# Mutating an antibody Fv against a YkgJ family cysteine cluster protein

The target, a YkgJ family cysteine cluster protein: MEVVLDCLKIKCHKCCEETEMQLSKSDIKRIEKLGYKADEFSEVKDGVRVLKNVDGKCFFLKDGKCSIYESRPFGCRLYPVVWDVERKRAVVHDFCPLASSVSKITLKKVERALKKHILSIFDEL

The starting Fv, with each chain numbered sequentially: VH: EVQLVESGGGLVQPGGSLRLSCAASGFRVYLNDMVWVRQAPGKGLEWVAFIMGGMAKRYYADTMKGRFTISRDNSKNTLYLQMNSLRAEDTAVYYCTRYGVDGGALDVWGQGTLVTVSS VL: DIQMTQSPSSLSASVGDRVTITCSASSSVLPVYWYQQKPGKSPKPWIYRTDNLASGVPSRFSGSGSGTDFTLTISSLQPEDFATYYCQHNYAGQMTFGQGTKVEIK

Folding the sequences together gives this model.
Amino acid sequence: MEVVLDCLKIKCHKCCEETEMQLSKSDIKRIEKLGYKADEFSEVKDGVRVLKNVDGKCFFLKDGKCSIYESRPFGCRLYPVVWDVERKRAVVHDFCPLASSVSKITLKKVERALKKHILSIFDEL
Amino acid sequence: EVQLVESGGGLVQPGGSLRLSCAASGFRVYLNDMVWVRQAPGKGLEWVAFIMGGMAKRYYADTMKGRFTISRDNSKNTLYLQMNSLRAEDTAVYYCTRYGVDGGALDVWGQGTLVTVSS
Amino acid sequence: DIQMTQSPSSLSASVGDRVTITCSASSSVLPVYWYQQKPGKSPKPWIYRTDNLASGVPSRFSGSGSGTDFTLTISSLQPEDFATYYCQHNYAGQMTFGQGTKVEIK
């Protein structure tokens, strides 16, 4: 499951700069299948495993591209769709250059999976 | 009910460092987009830094990159701004504020904390 | 980066006057937001998504605009409207404020 945006085509990597993407167990296993060790690409903060940054950029950001694009974490697949805790729904984060291209049909498709993901990390909404 | 309270401002020498804190109540900082905005005396509003809820994606105004760091502590429900290599032009009231994702307004503001950078 | 230019930078008007403040962007933008700030106070959200009044904002205020040009209008200026008004926009991971418009009552 992923949002339509293709950051590789527009060479936009702002979502990969200064990011501590929170990882599910499934995310960790998927990346480990690529030959990485969990402590190599991530660290635990406040009881949640998050992606590491190197010089302010995601560990996997290389030459303006995600080096593990096809195996990227669940949150990276859904960005710019994020969870709005006050409205309790999926919304488009307006900081992404392609945010206006995300359809309402795409939001509805991903909303249940996103809610489940957030609950698995934080145990509250 | 929903409140933001900044602290940690004060007088600091050029080249010095200071950490601002913003204590939140009525909502969880780590699930919300949080922002620092500053206002020099007699001047307009200037964006400083942004941290996204959840994945903690951080953004900075160009003039703050490399000097300022936005962060948060979930256990204390607190937002931080670490300011290093301070200059006279960093003298301002610093506001902590919350960014609404759908709608984009800065909807909750603290009362601000004054940072004065002077020799 | 997008630049947001407000006009005028200040104005004086009489109670009852119609007041218009403009905010121009250097390129086409998503919805614009407006804030009111009184001296010694924090800014308050005033108009969101170009034309939606924030809670508690009097109906004499309105917002309009599209593309690069946006306005905040006060249909009949009141003494309590003395404040500085800021427009704001977000684009591509940057947040930009206009320089502000100070409204003074004659």

All structures and binding outcomes here are computer predictions rather than measurements.

## Round 1: heavy-chain D102S

The heavy-chain D102S variant, modelled in complex with the target, was seemingly a stronger binder than the starting design. In CDR-H3, D102 had packed on target R87 and formed a salt bridge with R89. Serine gave up the bridge, kept the packing and hydrogen-bonded to target D84, which heavy-chain V101 now also touched. A neutral hydroxyl probably suited this acidic neighbour better than another carboxylate did. The variant became the parent.

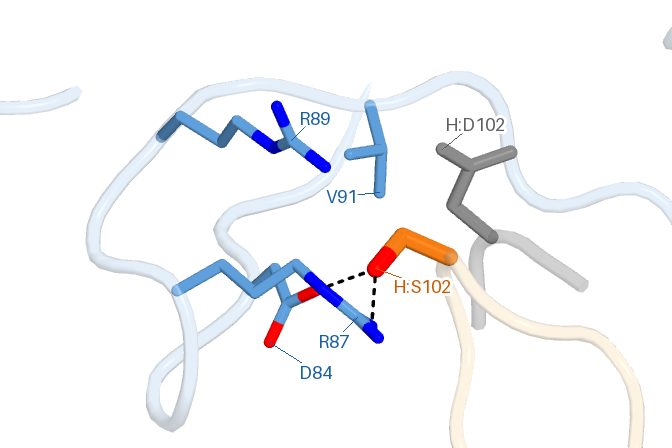
Heavy-chain D102S, with the old side chain in gray, the new one in orange, and target D84, R87, R89 and V91 in blue. The close-ups each come from a single predicted structure, whose polar contacts are dashed; only those that persist from model to model count as bonds in the text.

## Round 2: heavy-chain L31F

For heavy-chain L31F, predicted binding to the target held steady. Leucine and phenylalanine at this CDR-H1 position both packed on target V85 and F122, so the larger ring apparently did the same hydrophobic job. The parent kept L31.

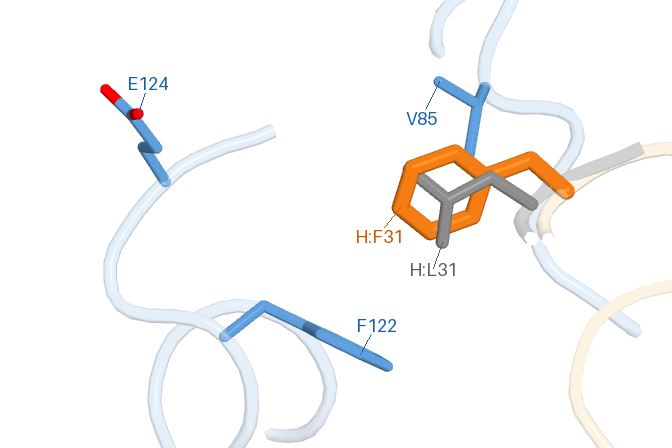
Heavy-chain L31F beside target V85, F122 and E124.

## Round 3: heavy-chain L31I

Incorporating heavy-chain L31I was predicted to reduce affinity. The variant could not be placed reliably, leaving no new contacts to inspect. Unlike leucine and phenylalanine, isoleucine branches at the beta carbon, next to the backbone, and that shape may have fitted poorly against target V85 and F122. L31 stayed.

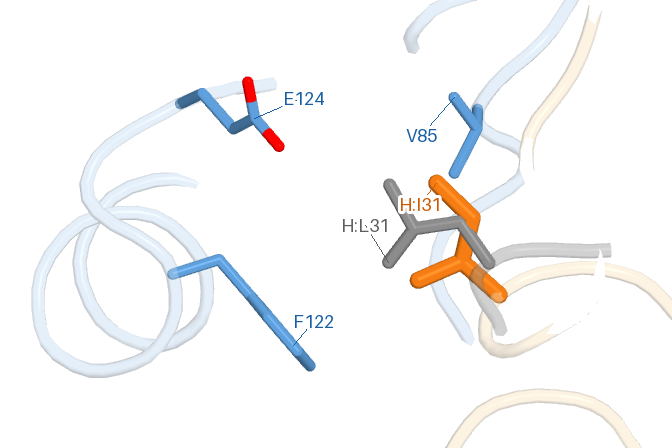
Heavy-chain L31I with target V85, F122 and E124.

## Round 4: heavy-chain G104R + light-chain G93V

The heavy-chain G104R + light-chain G93V variant was seemingly a much weaker binder when modelled. In the parent, G104 in CDR-H3 only grazed target D94, while G93 in CDR-L3 made a backbone-to-backbone hydrogen bond with target F95. With two glycines replaced and no trustworthy complex, this round could not assign the loss to either mutation. Neither was kept.

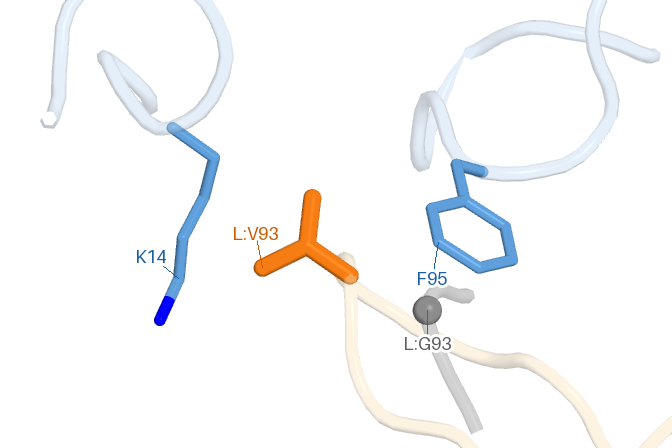
Light-chain G93V near target K14 and F95.

## Round 5: heavy-chain M52S

For heavy-chain M52S, predicted binding was far lower. M52 in CDR-H2 had packed on target Y79 and H93, and the variant's position on the target was uncertain. A long, flexible methionine can mould itself against rings, whereas serine was probably too short and polar to fill that space. The parent was unchanged.

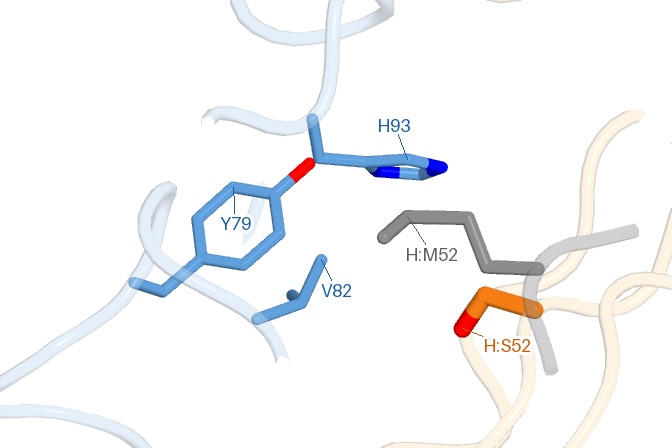
Heavy-chain M52S with target Y79, V82 and H93.

## Round 6: heavy-chain V101Y + light-chain G93V

Incorporating heavy-chain V101Y + light-chain G93V was predicted to reduce affinity sharply, and no reliable complex emerged. V101 in CDR-H3 had nestled against target D84, V91 and H93, where tyrosine might have been too bulky. However, both unfavorable pairs so far shared G93V, so the tyrosine could not be judged separately. The pair was discarded.

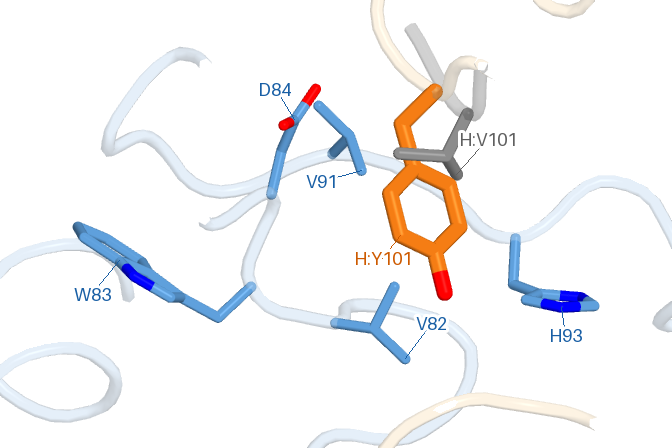
Heavy-chain V101Y among target V82, W83, D84, V91 and H93.

## Round 7: heavy-chain G104R

The heavy-chain G104R variant was seemingly no different as a binder in the model. Where glycine had brushed target D94, arginine formed salt bridges with target D84 and E86. It also came near the positive target R87, which may have offset the gain. The parent kept G104. Because arginine alone was tolerated, the loss in round 4 pointed to light-chain G93V, by itself or in combination.

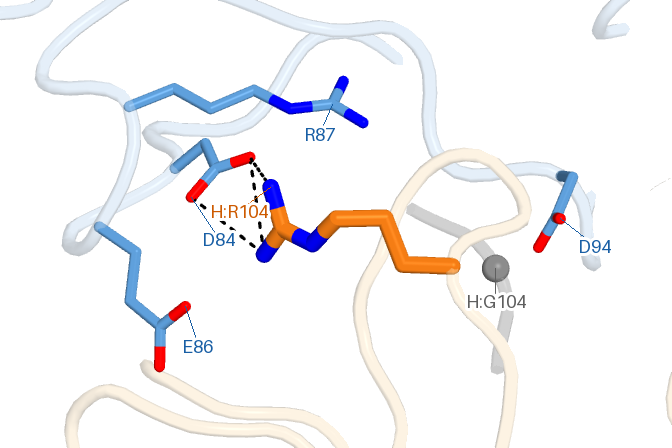
Heavy-chain G104R with target D84, E86, R87 and D94.

## Round 8: heavy-chain D33H + light-chain Y33G

For heavy-chain D33H + light-chain Y33G, computed binding was much lower. D33 in CDR-H1 had hydrogen-bonded to target H93, while Y33 in CDR-L1 had only skimmed target D94. Histidine could have disrupted that bond, or losing the tyrosine ring could have loosened the surrounding loops. The modelled complex was too uncertain to tell, and both mutations were dropped.

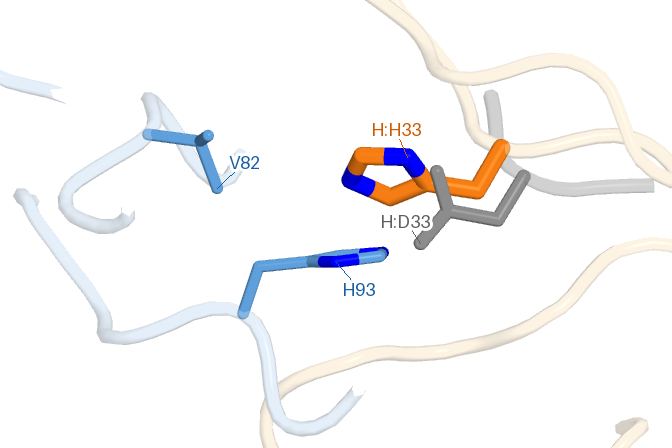
Heavy-chain D33H near target V82 and H93.

## Round 9: heavy-chain V101P

Incorporating heavy-chain V101P was expected to reduce affinity, and the variant had no dependable binding geometry. Proline is close to valine in size, but it restricts the backbone and lacks an amide hydrogen. It may have bent CDR-H3 away from valine's partners, target D84, V91 and H93. V101 remained.

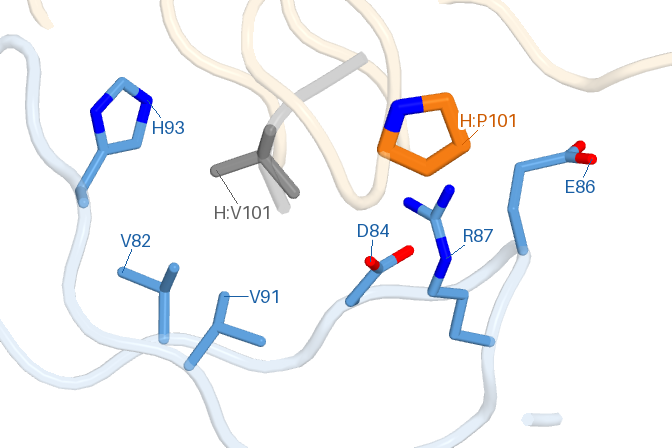
Heavy-chain V101P laid onto the parent's pose, with target V82, D84, E86, R87, V91 and H93.

## Round 10: heavy-chain Y30R + G53F

The heavy-chain Y30R + G53F variant, modelled with the target, was seemingly a stronger binder. In CDR-H1, R30 preserved the tyrosine's packing on target F122, adding a salt bridge to target E124 and a hydrogen bond to the target D46 backbone. In CDR-H2, G53 had made no consistent contact, whereas F53 packed on target V85 and F122. Heavy-chain G54 lost its backbone hydrogen bond to target Q22.

Pairing charges and covering a hydrophobic patch were both plausible gains, but neither mutation was tried alone. Both entered the parent.

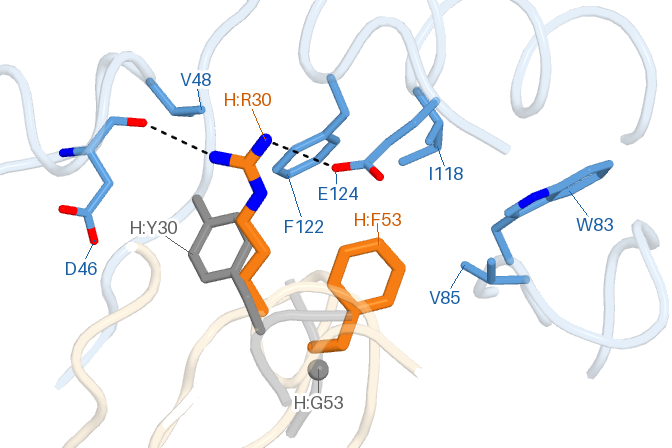
Heavy-chain Y30R + G53F with target D46, V48, W83, V85, I118, F122 and E124.

## Round 11: heavy-chain R98Y

For heavy-chain R98Y, predicted binding fell steeply, with no credible docked structure. R98, at the base of CDR-H3, had formed a salt bridge with target E86. Neutral tyrosine could not replace that charge pairing and may also have disturbed the loop. The parent retained R98.

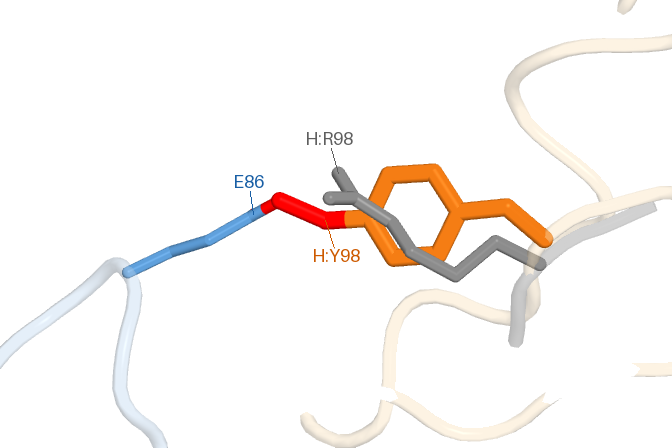
Heavy-chain R98Y beside target E86.

## Round 12: heavy-chain Y99K

Incorporating heavy-chain Y99K was predicted to cut affinity greatly. Y99 in CDR-H3 had packed on target H93, and the lysine variant could not be positioned with confidence. Although the acidic target D94 lay nearby, a broad ring apparently served this spot better than a slender, charged chain. Y99 was kept.

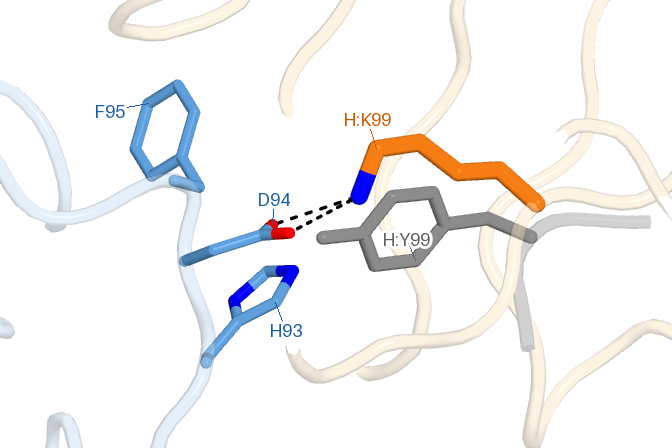
Heavy-chain Y99K with target H93, D94 and F95.

## Round 13: heavy-chain Y59V

The heavy-chain Y59V variant was seemingly a stronger binder in the modelled complex. Y59 in CDR-H2 had packed on target F95, yet valine made no lasting contact. Its neighbours shifted: heavy-chain M55 gained packing on target V82 and H93 and a backbone hydrogen bond to target Y79, while heavy-chain F50 and M52 lost packing. The smaller residue may have let the loop settle differently, though the contacts alone did not explain the gain. This variant became the parent.

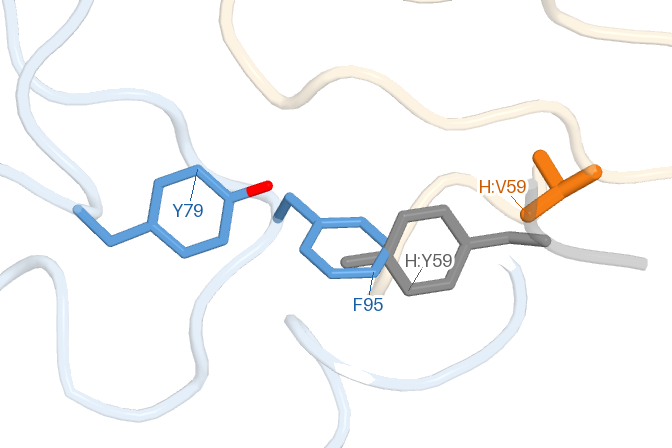
Heavy-chain Y59V near target Y79 and F95.

## Round 14: heavy-chain G104N

For heavy-chain G104N, computed binding was lower. Glycine had no regular target contact in this parent, whereas asparagine packed on target D94 and hydrogen-bonded to the backbone of target V92 and D94. Meanwhile, heavy-chain M55 traded its newly gained contacts for packing on target C15. These changes gave no clear reason for the decline, but as with arginine here, extra polar contacts brought no predicted benefit. G104 stayed.

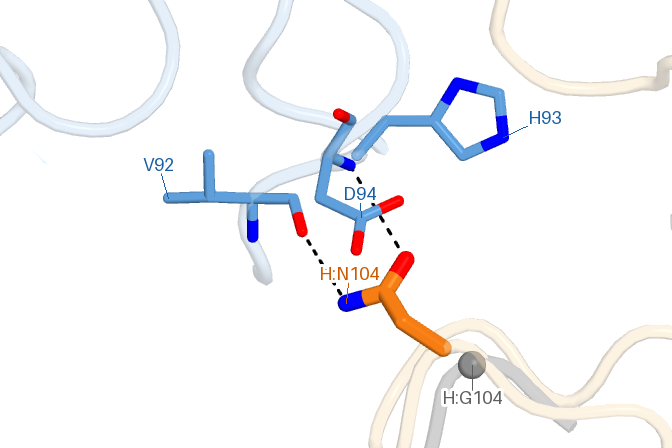
Heavy-chain G104N with target V92, H93 and D94.

## Round 15: light-chain G93F

Incorporating light-chain G93F was predicted to boost affinity. Glycine had by now been only just in reach of target F95, but phenylalanine packed on target K14, C15, Y79 and F95, apparently filling a largely nonpolar recess. Heavy-chain M55 shifted much as in round 14, so that shift was unlikely to explain either outcome.

Size alone therefore did not account for the earlier G93V pairs. Valine's beta branch may have fitted badly, or the recess may have opened only once heavy-chain Y59 was gone. F93 joined the parent.

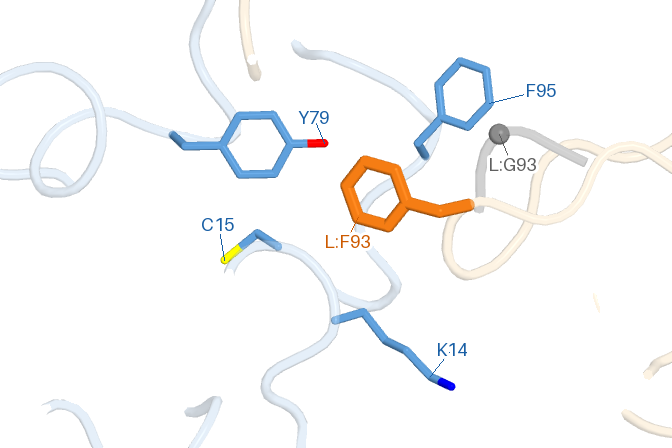
Light-chain G93F against target K14, C15, Y79 and F95.

## Round 16: heavy-chain V59Y

The heavy-chain V59Y variant, once modelled, was seemingly a far weaker binder. Unlike valine, the restored tyrosine packed on target F95, but heavy-chain Y99 lost its own contact there. Farther away, heavy-chain R28 and L31 both let go of target E124. Y59 and light-chain F93 may have competed for room around target F95 and displaced the Fv, which would explain why this loss exceeded the gain in round 13. The parent kept V59.

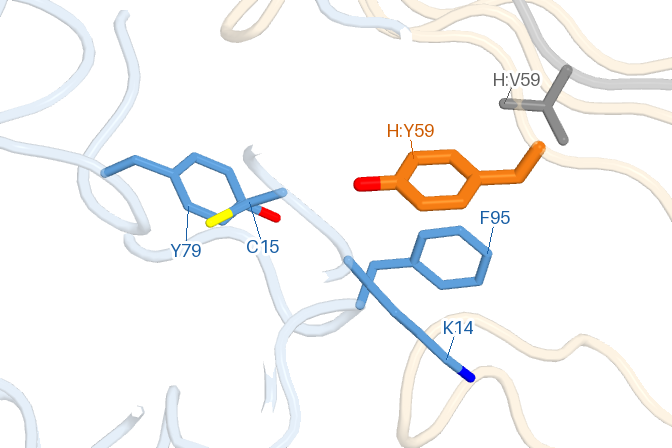
Heavy-chain V59Y with target K14, C15, Y79 and F95.

## What the predictions favored

The best design came from round 15 and carried heavy-chain Y30R + G53F + Y59V + D102S with light-chain G93F. Its interface was modelled with confidence, and its predicted binding was far stronger than that of the starting design.

Its sequence: VH: EVQLVESGGGLVQPGGSLRLSCAASGFRVRLNDMVWVRQAPGKGLEWVAFIMFGMAKRVYADTMKGRFTISRDNSKNTLYLQMNSLRAEDTAVYYCTRYGVSGGALDVWGQGTLVTVSS VL: DIQMTQSPSSLSASVGDRVTITCSASSSVLPVYWYQQKPGKSPKPWIYRTDNLASGVPSRFSGSGSGTDFTLTISSLQPEDFATYYCQHNYAFQMTFGQGTKVEIK

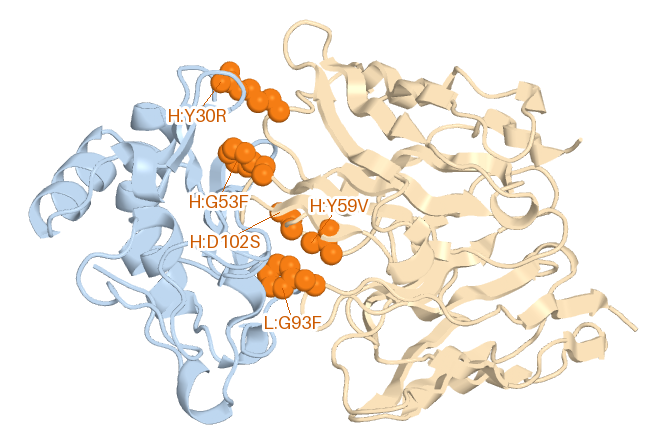
The whole final complex, with the target in pale blue, the binder in pale orange and side chains that differ from the start as orange spheres.

The predictions favored hydrophobic and aromatic side chains on two target patches. Around target C15, Y79, H93 and F95, these were light-chain F93 and heavy-chain M52, M55 and Y99, with a small residue at heavy-chain 59 apparently leaving room. Around target V85, I118 and F122, they were leucine or phenylalanine at heavy-chain 31, and F53, which was tested only together with R30. Between the patches, the compact heavy-chain V101 rested on target V82, D84 and V91.

The favored polar contacts were heavy-chain R98 with target E86 and a neutral heavy-chain S102 with target D84. The best model also paired heavy-chain R28 with target E124, R58 with target E20 and D33 with target H93, though no single mutation tested these.

On the heavy chain, the predictions argued against isoleucine at 31, serine at 52, tyrosine at 98, lysine at 99, proline at 101 and asparagine at 104. Valine at light-chain 93 was suspect, although seen only in pairs. Tyrosine at heavy-chain 59 was disfavored, especially when light-chain F93 already covered target F95.